# Designing a nanobody against a bacterial acyltransferase

The target is a bacterial acyltransferase, or possibly one domain of it: MKCATGGGRRAGKDVYKTIHIKEKCWIGAEVLILPGVTIGKGCVVAAGAIVTTDVEENTMVAGVPARIIKRLPVL

The starting nanobody, numbered sequentially along its chain: QVKLQQSGGGLVQPGGSLRLSCAASESVSGFYEMGWYRQAPGNQRELVATIDILGNIEYADSVKGRFTISRDNAKNTVYLQMNNLEPGDTAVYYCNLRVYGRYGRVYDYWGQGTQVTVSS

Modelled complex:
């Protein structure tokens, strides 16, 4: 996903940041992930979370802003 | 509101086995885990085992290798197979359903409890 942050008099300069979601993740309904965020493998993102920073692998996050609520075992 | 119905438990000699069951009255949407906690007289309730919808399992160190948690998704039921029971396993065992909701909210539902007694 790319996010444009225009700032000039003419069509502003776009800033492109990607979202990376690694394998084996469970992403709940109505999650918002900001541009440039990487969600590591084996993560759980609870429903309604707003993810503003990278999520380390095998981690469950929830809330607004998303915070770690538990570590998950490596499968 | 979801209800948890436990079955199993009872009195057994050291070295014996028991199987606990816990059925949820309805399926749960979202991310959740089920499992057991136990409480002996005079102690705090402690984790025994959990399993989540992805199959991630956690055991207390004191039961690893002796207890096995499993799930039957079609029946909304989890099982705890308890082998090689010791007197220290004597406790009331409570089934738990933990649902991870929106905005970081966590909802815990508890079964009625079942007594497990290990004594000669």
């Amino acid at each position: 996903m790319k996010c444009a942050t225009g700032g000039g008099r003419r069509a502003g300069k776009d800033v492109y940041k990607t979202i990376h979601i690694k394998e084996k993740c469970w992403i709940g309904a109505e999650v918002l992930i900001l541009p440039g965020v990487t969600i590591g493998k084996g993560c759980v993102v609870a429903a309604g979370a707003i993810v503003t920073t990278d999520v380390e692998e095998n981690t469950m996050v929830a809330g607004v802003p998303a915070r770690i609520i538990k570590r998950l075992p490596v499968l | 509101q979801v209800k948890l119905q436990q079955s199993g438990g009872g009195l057994v000699q050291p070295g014996g086995s028991l199987r606990l069951s816990c059925a949820a009255s309805e399926s749960v949407s979202g991310f959740y885990e089920m499992g057991w906690y136990r409480q002996a007289p005079g102690n705090q309730r402690e984790l025994v085992a959990t399993i989540d919808i992805l199959g991630n399992i956690e055991y207390a160190d004191s039961v690893k290798g002796r207890f096995t948690i499993s799930r039957d998704n079609a029946k909304n039921t989890v099982y705890l197979q308890m082998n090689n029971l010791e007197p220290g396993d004597t406790a009331v065992y409570y089934c738990n359903l933990r649902v991870y909701g929106r905005y970081g909210r966590v909802y815990d539902y508890w079964g009625q409890g079942t007594q497990v007694t290990v004594s000669s």

Every structure and every effect on binding described here is computed, not measured.

1. The first candidate makes the substitution Y100L in the binder's CDR3, where the tyrosine rests against target M60 and I69. Predicted binding is weaker than for the starting design, which remains the running best. The leucine variant has no reliably modelled pose. Leucine is hydrophobic too, so the loss may reflect the reach or flat shape of the missing ring.

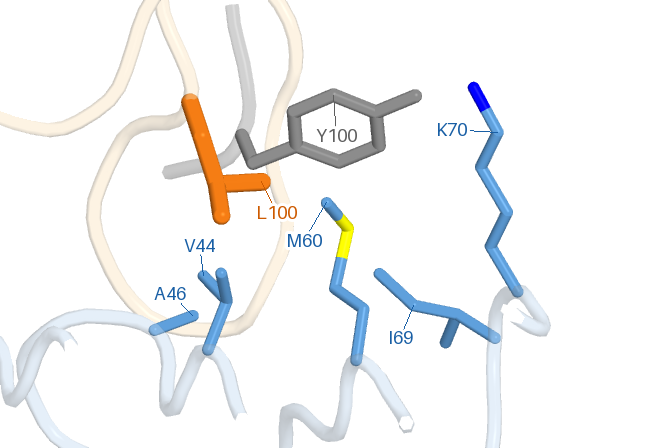
Y100L beside target M60, I69 and K70, with the old side chain in gray, the new one in orange and target residues in blue. In every panel, a dashed line is a polar contact in that particular model; the text follows the consensus of the predictions, so the two can differ.

2. This candidate combines E58R in CDR2 with Y100R. Binder E58 only grazes target K70, while Y100 lies against target M60 and I69. The result is a predicted loss, and neither substitution is kept. The complex cannot be modelled with confidence. Adding positive charges near a target lysine could be unfavorable, but the effects of the two arginines cannot be separated.

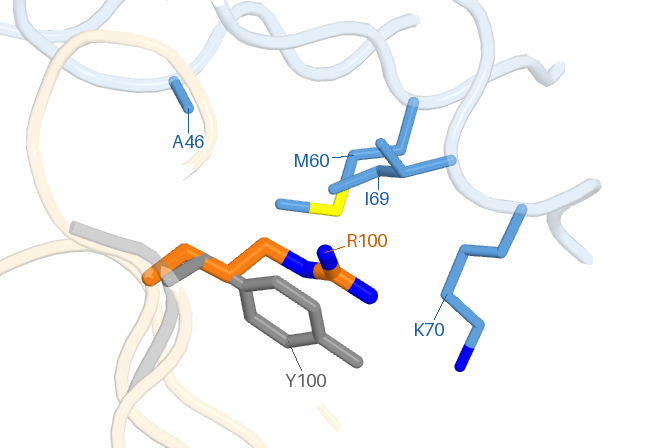
Y100R near target M60, I69 and K70, with the variant laid onto the earlier design's pose.

3. Y103I replaces another CDR3 tyrosine, this one in contact with target V64. The substitution is predicted to be harmful and is dropped. The variant's placement on the target is uncertain. A compact, branched isoleucine may be unable to cover the valine as a broad ring does.

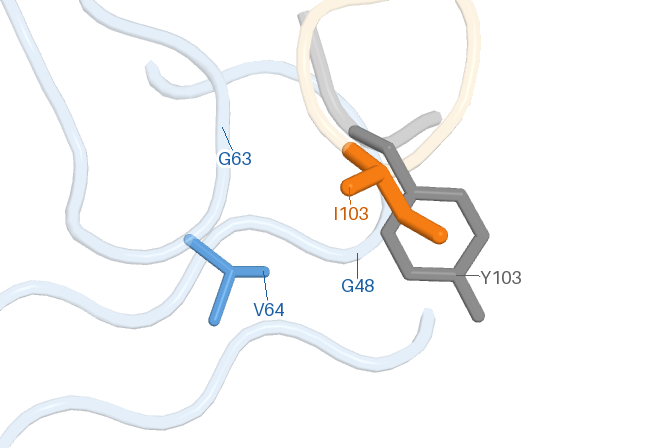
Y103I with target G48, G63 and V64.

4. Binder G104, in CDR3, lightly brushes target A62 and G63, and this candidate changes it to leucine. The predicted effect of G104L is negative, so the glycine stays. No dependable pose emerges. There may be too little room for leucine, or the loop may need a backbone shape that a bulky residue disfavors.

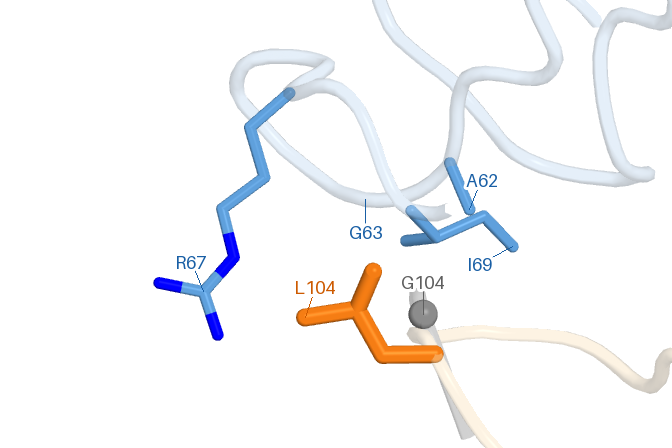
G104L among target A62, G63, R67 and I69.

5. F31M alters CDR1, where the phenylalanine nestles against target W26, V44 and M60. Predicted binding is weaker, and F31 is retained. The methionine variant cannot be positioned confidently. Although methionine suits nonpolar surroundings, its flexible chain is probably a poor stand-in for a rigid ring beside tryptophan.

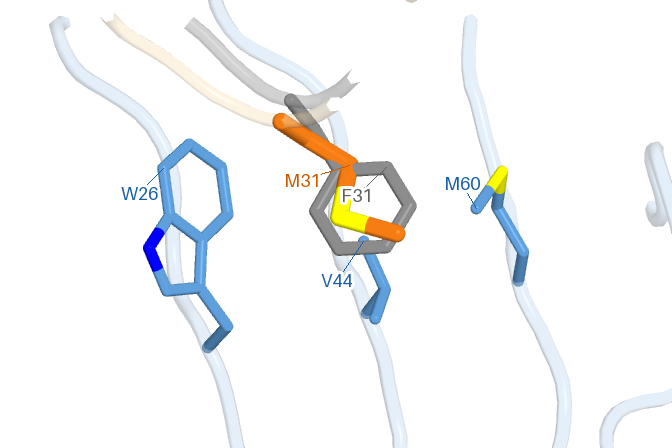
F31M with target W26, V44 and M60.

6. R102H changes a CDR3 arginine that forms a salt bridge with target E30 and leans on target A47. The substitution is predicted to be harmless but offers no advantage, so the starting design is still the running best. Histidine hydrogen-bonds to target E30 and touches target A47 and G48. A hydrogen bond with some close packing appears able to take the place of the charge pair.

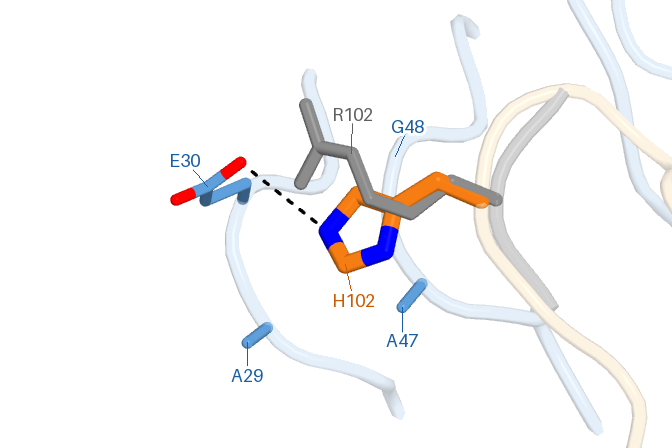
R102H near target E30, A47 and G48.

7. G30L adds a side chain in CDR1, where the glycine makes only glancing contact with target W26. This brings a predicted gain, and the candidate becomes the running best. The leucine merely skims target W26 and A47, while binder R102 now also lies against target E30. Such small contact changes explain little. Replacing a flexible glycine may steady the loop that carries binder F31.

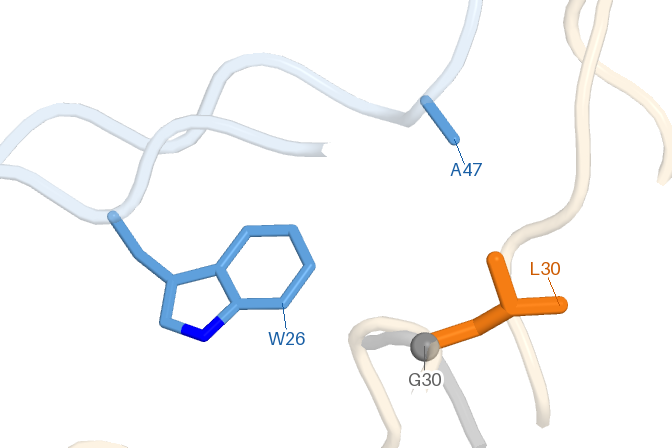
G30L with target W26 and A47.

8. Next comes N56R in CDR2, where the asparagine sits against target P73. Predicted binding is much stronger, and R56 joins L30 in the running best. The arginine hydrogen-bonds to the backbone of target G42 and P73 and lies along target L72, P73 and L75. Nearby, binder L54 reaches target L75 and binder E58 meets target P73. Binder Y100 gives up target I69 and hydrogen-bonds to target K70, and binder R102 loses its added packing against target E30. Arginine probably suits this site because its long stem covers nonpolar residues while its tip donates hydrogen bonds to backbone carbonyls, with no acidic partner required.

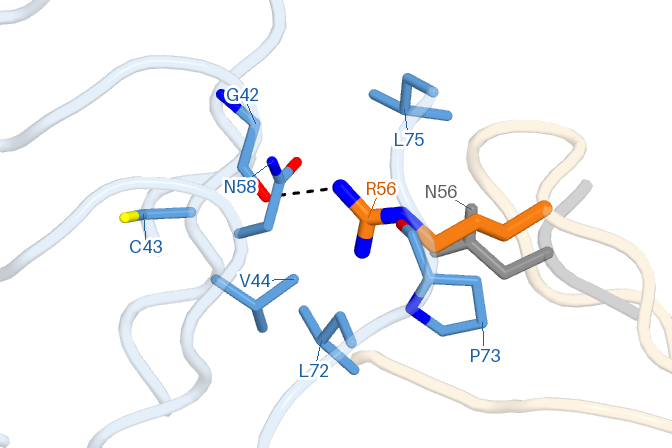
N56R among target G42, L72, P73 and L75.

9. Y100W and G104N arrive together. Binder Y100 contacts target M60 and K70, hydrogen-bonding to the lysine, and G104 is just within reach of target A62 and I69. The pair gives a large predicted loss and is discarded. The tryptophan keeps target M60 but not K70, the asparagine presses on target A62, and binder L54 loses target L75. The extra bulk may shift the binder, though either substitution could be responsible.

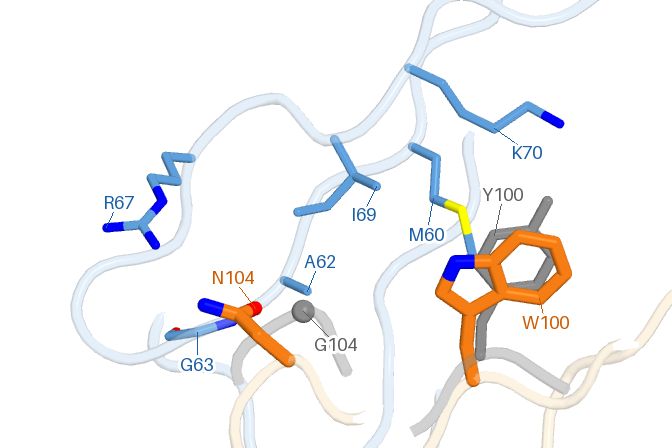
Y100W and G104N with target M60, A62, I69 and K70.

10. F31A removes the binder ring that contacts target W26, V44 and M60. It is predicted to be severely damaging, and the running best is unchanged. The alanine variant yields no trustworthy pose. A methyl group presumably leaves most of this hydrophobic patch uncovered, which suggests that F31 is an anchor.

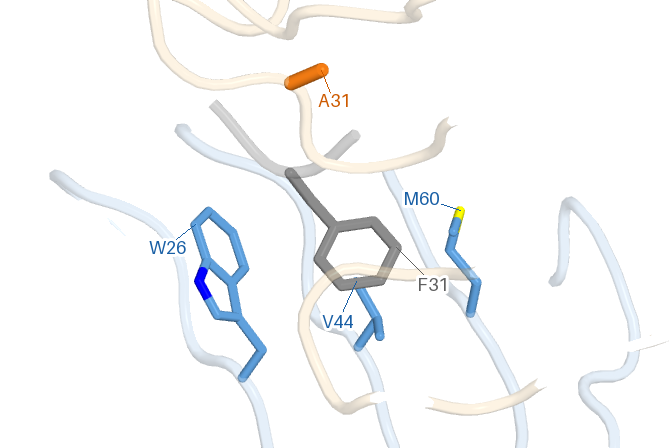
F31A near target W26, V44 and M60, with the variant laid onto the earlier design's pose.

11. This candidate pairs Y100V with Y103T. Binder Y100 engages target M60 and K70, and Y103 covers target V64. Predicted binding is far weaker, so both tyrosines stay. The modelled arrangement is unreliable. Short, branched side chains probably cannot span the same gaps, in keeping with the earlier single substitutions at these positions, but each one's share of the loss is unknown.

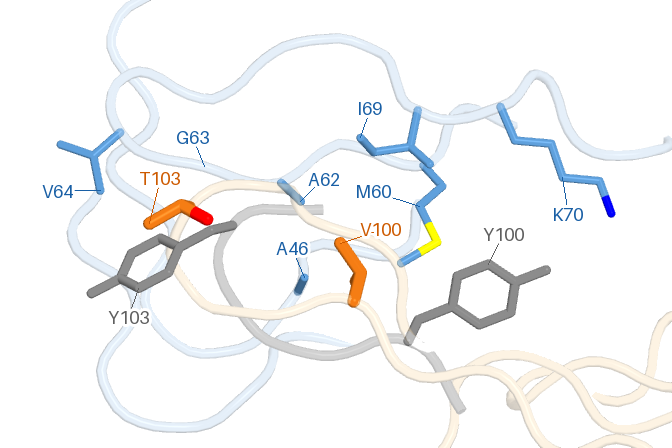
Y100V and Y103T with target M60, V64, I69 and K70.

12. L54E places an acid in CDR2, where the leucine touches target W26 and L75. The predicted effect is negative, and the substitution is not carried forward. The glutamate still meets target W26 but no longer L75, while binder Y100 regains target I69 and loses its hydrogen bond to target K70. A carboxylate is likely a poor match for these nonpolar neighbors.

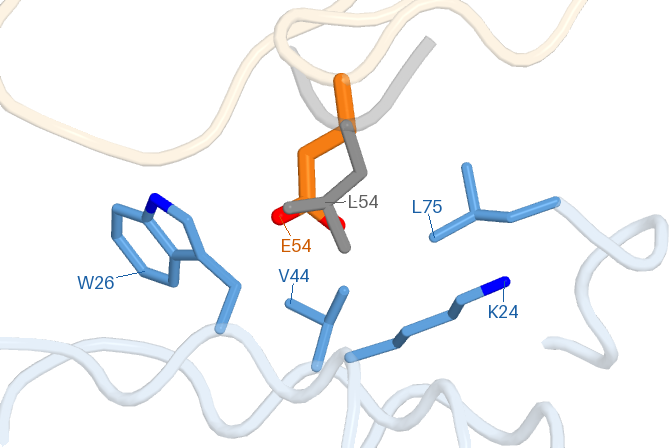
L54E with target K24, W26, V44 and L75.

13. I53P in CDR2 is combined with G104A. In the running best, binder I53 only grazes target W26, and G104 has faint contact with target A62 and I69. Together the substitutions are predicted to be advantageous, and both enter the running best. The proline settles against target W26 and the alanine against target A62, although binder Y100 loses its hold on target K70. Proline may stiffen its loop, and a methyl group may fit where leucine was too large. Neither is tried alone, so the credit belongs to the pair.

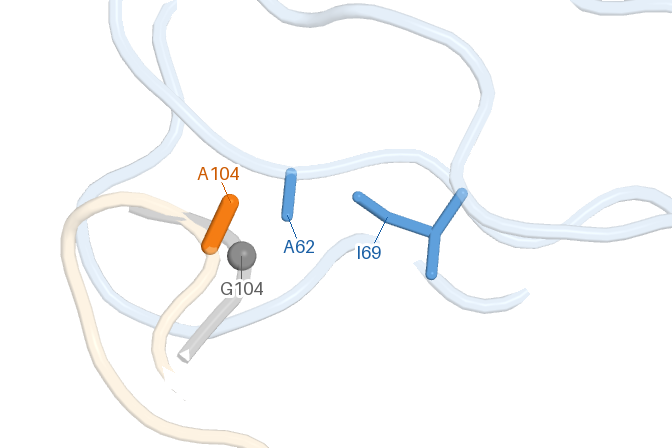
G104A beside target A62 and I69.

14. F31L puts an aliphatic side chain in place of the binder ring that meets target W26, V44 and M60. A large predicted loss follows, and phenylalanine is kept. The variant's pose is left in doubt. Taken with methionine and alanine, leucine suggests that hydrophobicity alone is insufficient here and that a flat aromatic surface matters.

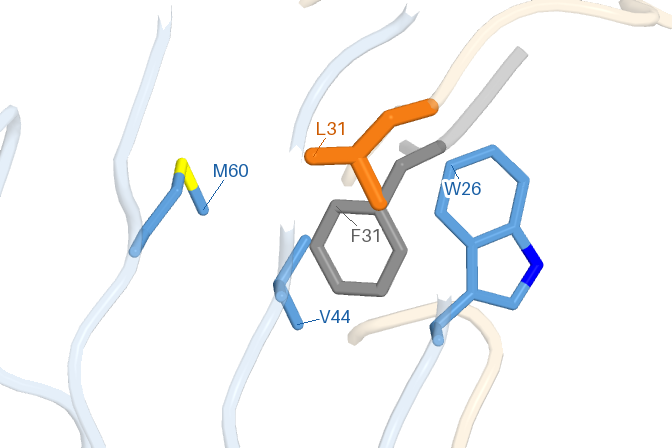
F31L with target W26, V44 and M60.

15. F31R and R102W are made together. Binder F31 sits on target W26, V44 and M60, while R102 pairs with target E30 and touches target A47. The combination is predicted to be very harmful and is set aside. No credible pose is found. A charge enters the hydrophobic patch just as a salt bridge is removed. The other results at position 31 suggest that F31R could be enough to explain the loss, so little can be concluded about R102W.

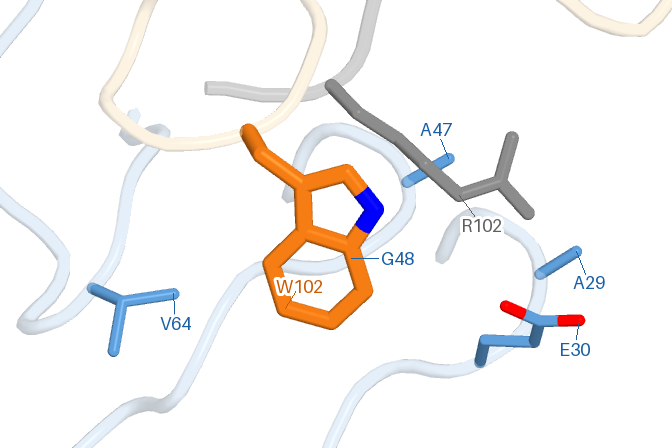
R102W near target E30, A47, G48 and V64.

16. S29E changes a CDR1 serine that has only marginal contact with target W26. Predicted binding is essentially unchanged, and the running best keeps its serine. The glutamate is just as peripheral. This position probably faces mostly solvent, where a charge neither costs nor adds much.

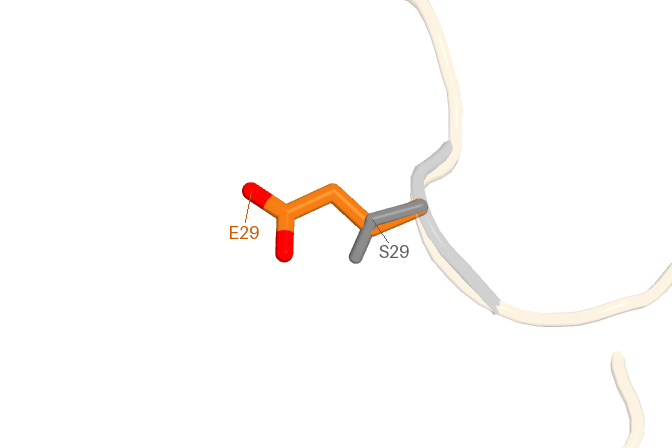
S29E, with no target residue close enough to be drawn.

17. R56F replaces the binder arginine that hydrogen-bonds to the backbone of target G42 and P73 and runs along target L72, P73 and L75. The predicted effect is strongly negative, so R56 stays. Phenylalanine still touches target P73 and L75 but loses L72 and the hydrogen bonds. Binder L54 also parts from target L75, and binder E58 from target P73. Nonpolar contact alone appears inadequate here, and since the shorter asparagine also fares worse than arginine, the site seems to reward both reach and hydrogen bonding.

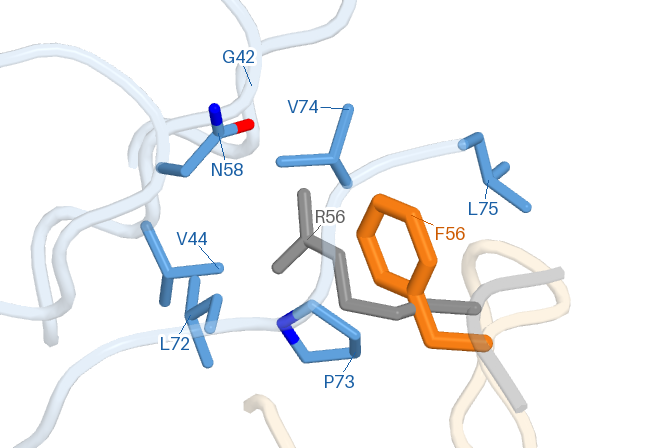
R56F among target G42, L72, P73 and L75.

18. G101D adds an acidic side chain to CDR3, where the glycine skims target A46 and A47. The outcome is a predicted loss, and G101 is retained. The aspartate only brushes target A46, while binder L54 picks up target K24 and C25 and binder Y100 recovers its hydrogen bond to target K70. These added contacts do not account for the result. The loop may rely on glycine's flexibility, or the charge may lack a partner.

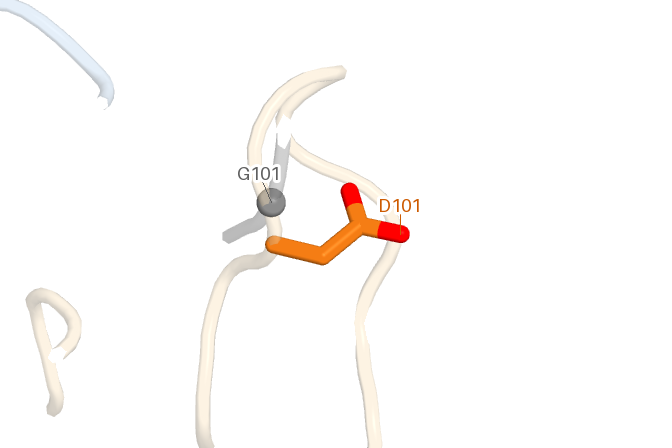
G101D, with no target residue close enough to be drawn.

19. F31Y adds a hydroxyl to the binder ring that lies on target W26, V44 and M60. The substitution is predicted to be tolerated, with no real gain, so the running best keeps phenylalanine. Tyrosine contacts the same target residues, and binder Y100 again hydrogen-bonds to target K70. Among the replacements tried at position 31, only this one preserves both the ring and predicted binding, which supports an aromatic requirement.

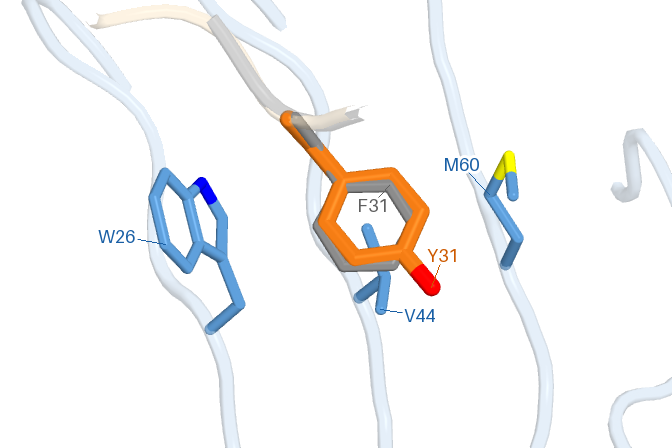
F31Y with target W26, V44 and M60.

The best design overall is candidate 13, which carries G30L, I53P, N56R and G104A. Its interface is modelled with confidence, and its predicted binding is much stronger than that of the starting nanobody.

Its sequence is: QVKLQQSGGGLVQPGGSLRLSCAASESVSLFYEMGWYRQAPGNQRELVATIDPLGRIEYADSVKGRFTISRDNAKNTVYLQMNNLEPGDTAVYYCNLRVYGRYARVYDYWGQGTQVTVSS

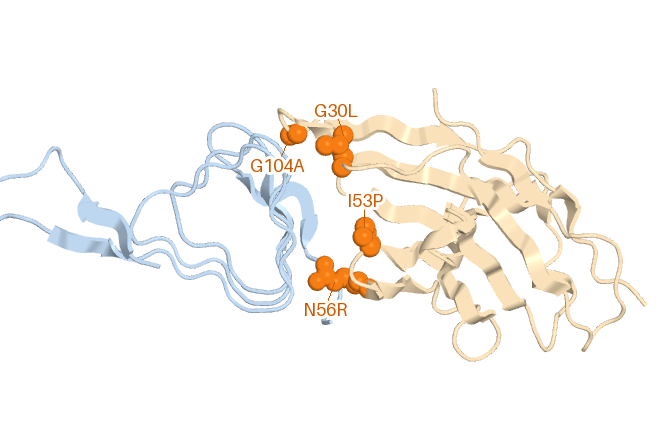
The final complex, with the target in pale blue, the binder in pale orange and the side chains that differ from the start as orange spheres.

For this target, the predictions favor a phenylalanine or tyrosine ring at binder position 31, set against target W26, V44 and M60. They also favor arginine at binder position 56, which reaches the backbone of target G42 and P73 while lying along L72, P73 and L75. Between these anchors, nonpolar L54 on the binder bridges target W26 and L75. Binder P53 against target W26 and binder A104 against target A62 are favored as a pair, and leucine is preferred to glycine at binder position 30 despite its scant contact.

In CDR3, the predictions favor keeping Y100 against target M60. Its hydrogen bond to target K70 comes and goes without tracking the outcome, and in the final model that lysine forms a salt bridge with binder E33, which is never varied. Binder position 102 accepts arginine or histidine as a partner for target E30. Tyrosine is preferred to isoleucine at binder position 103, although it is not among the final model's main contacts.

On the binder, the predictions argue against non-aromatic residues at 31, phenylalanine at 56, leucine at 100 or 104, and acidic side chains at 54 or 101. Overall they favor aromatic rings on the target's hydrophobic patches, a long hydrogen-bond donor near its C-terminal end, and small residues at binder positions 101 and 104.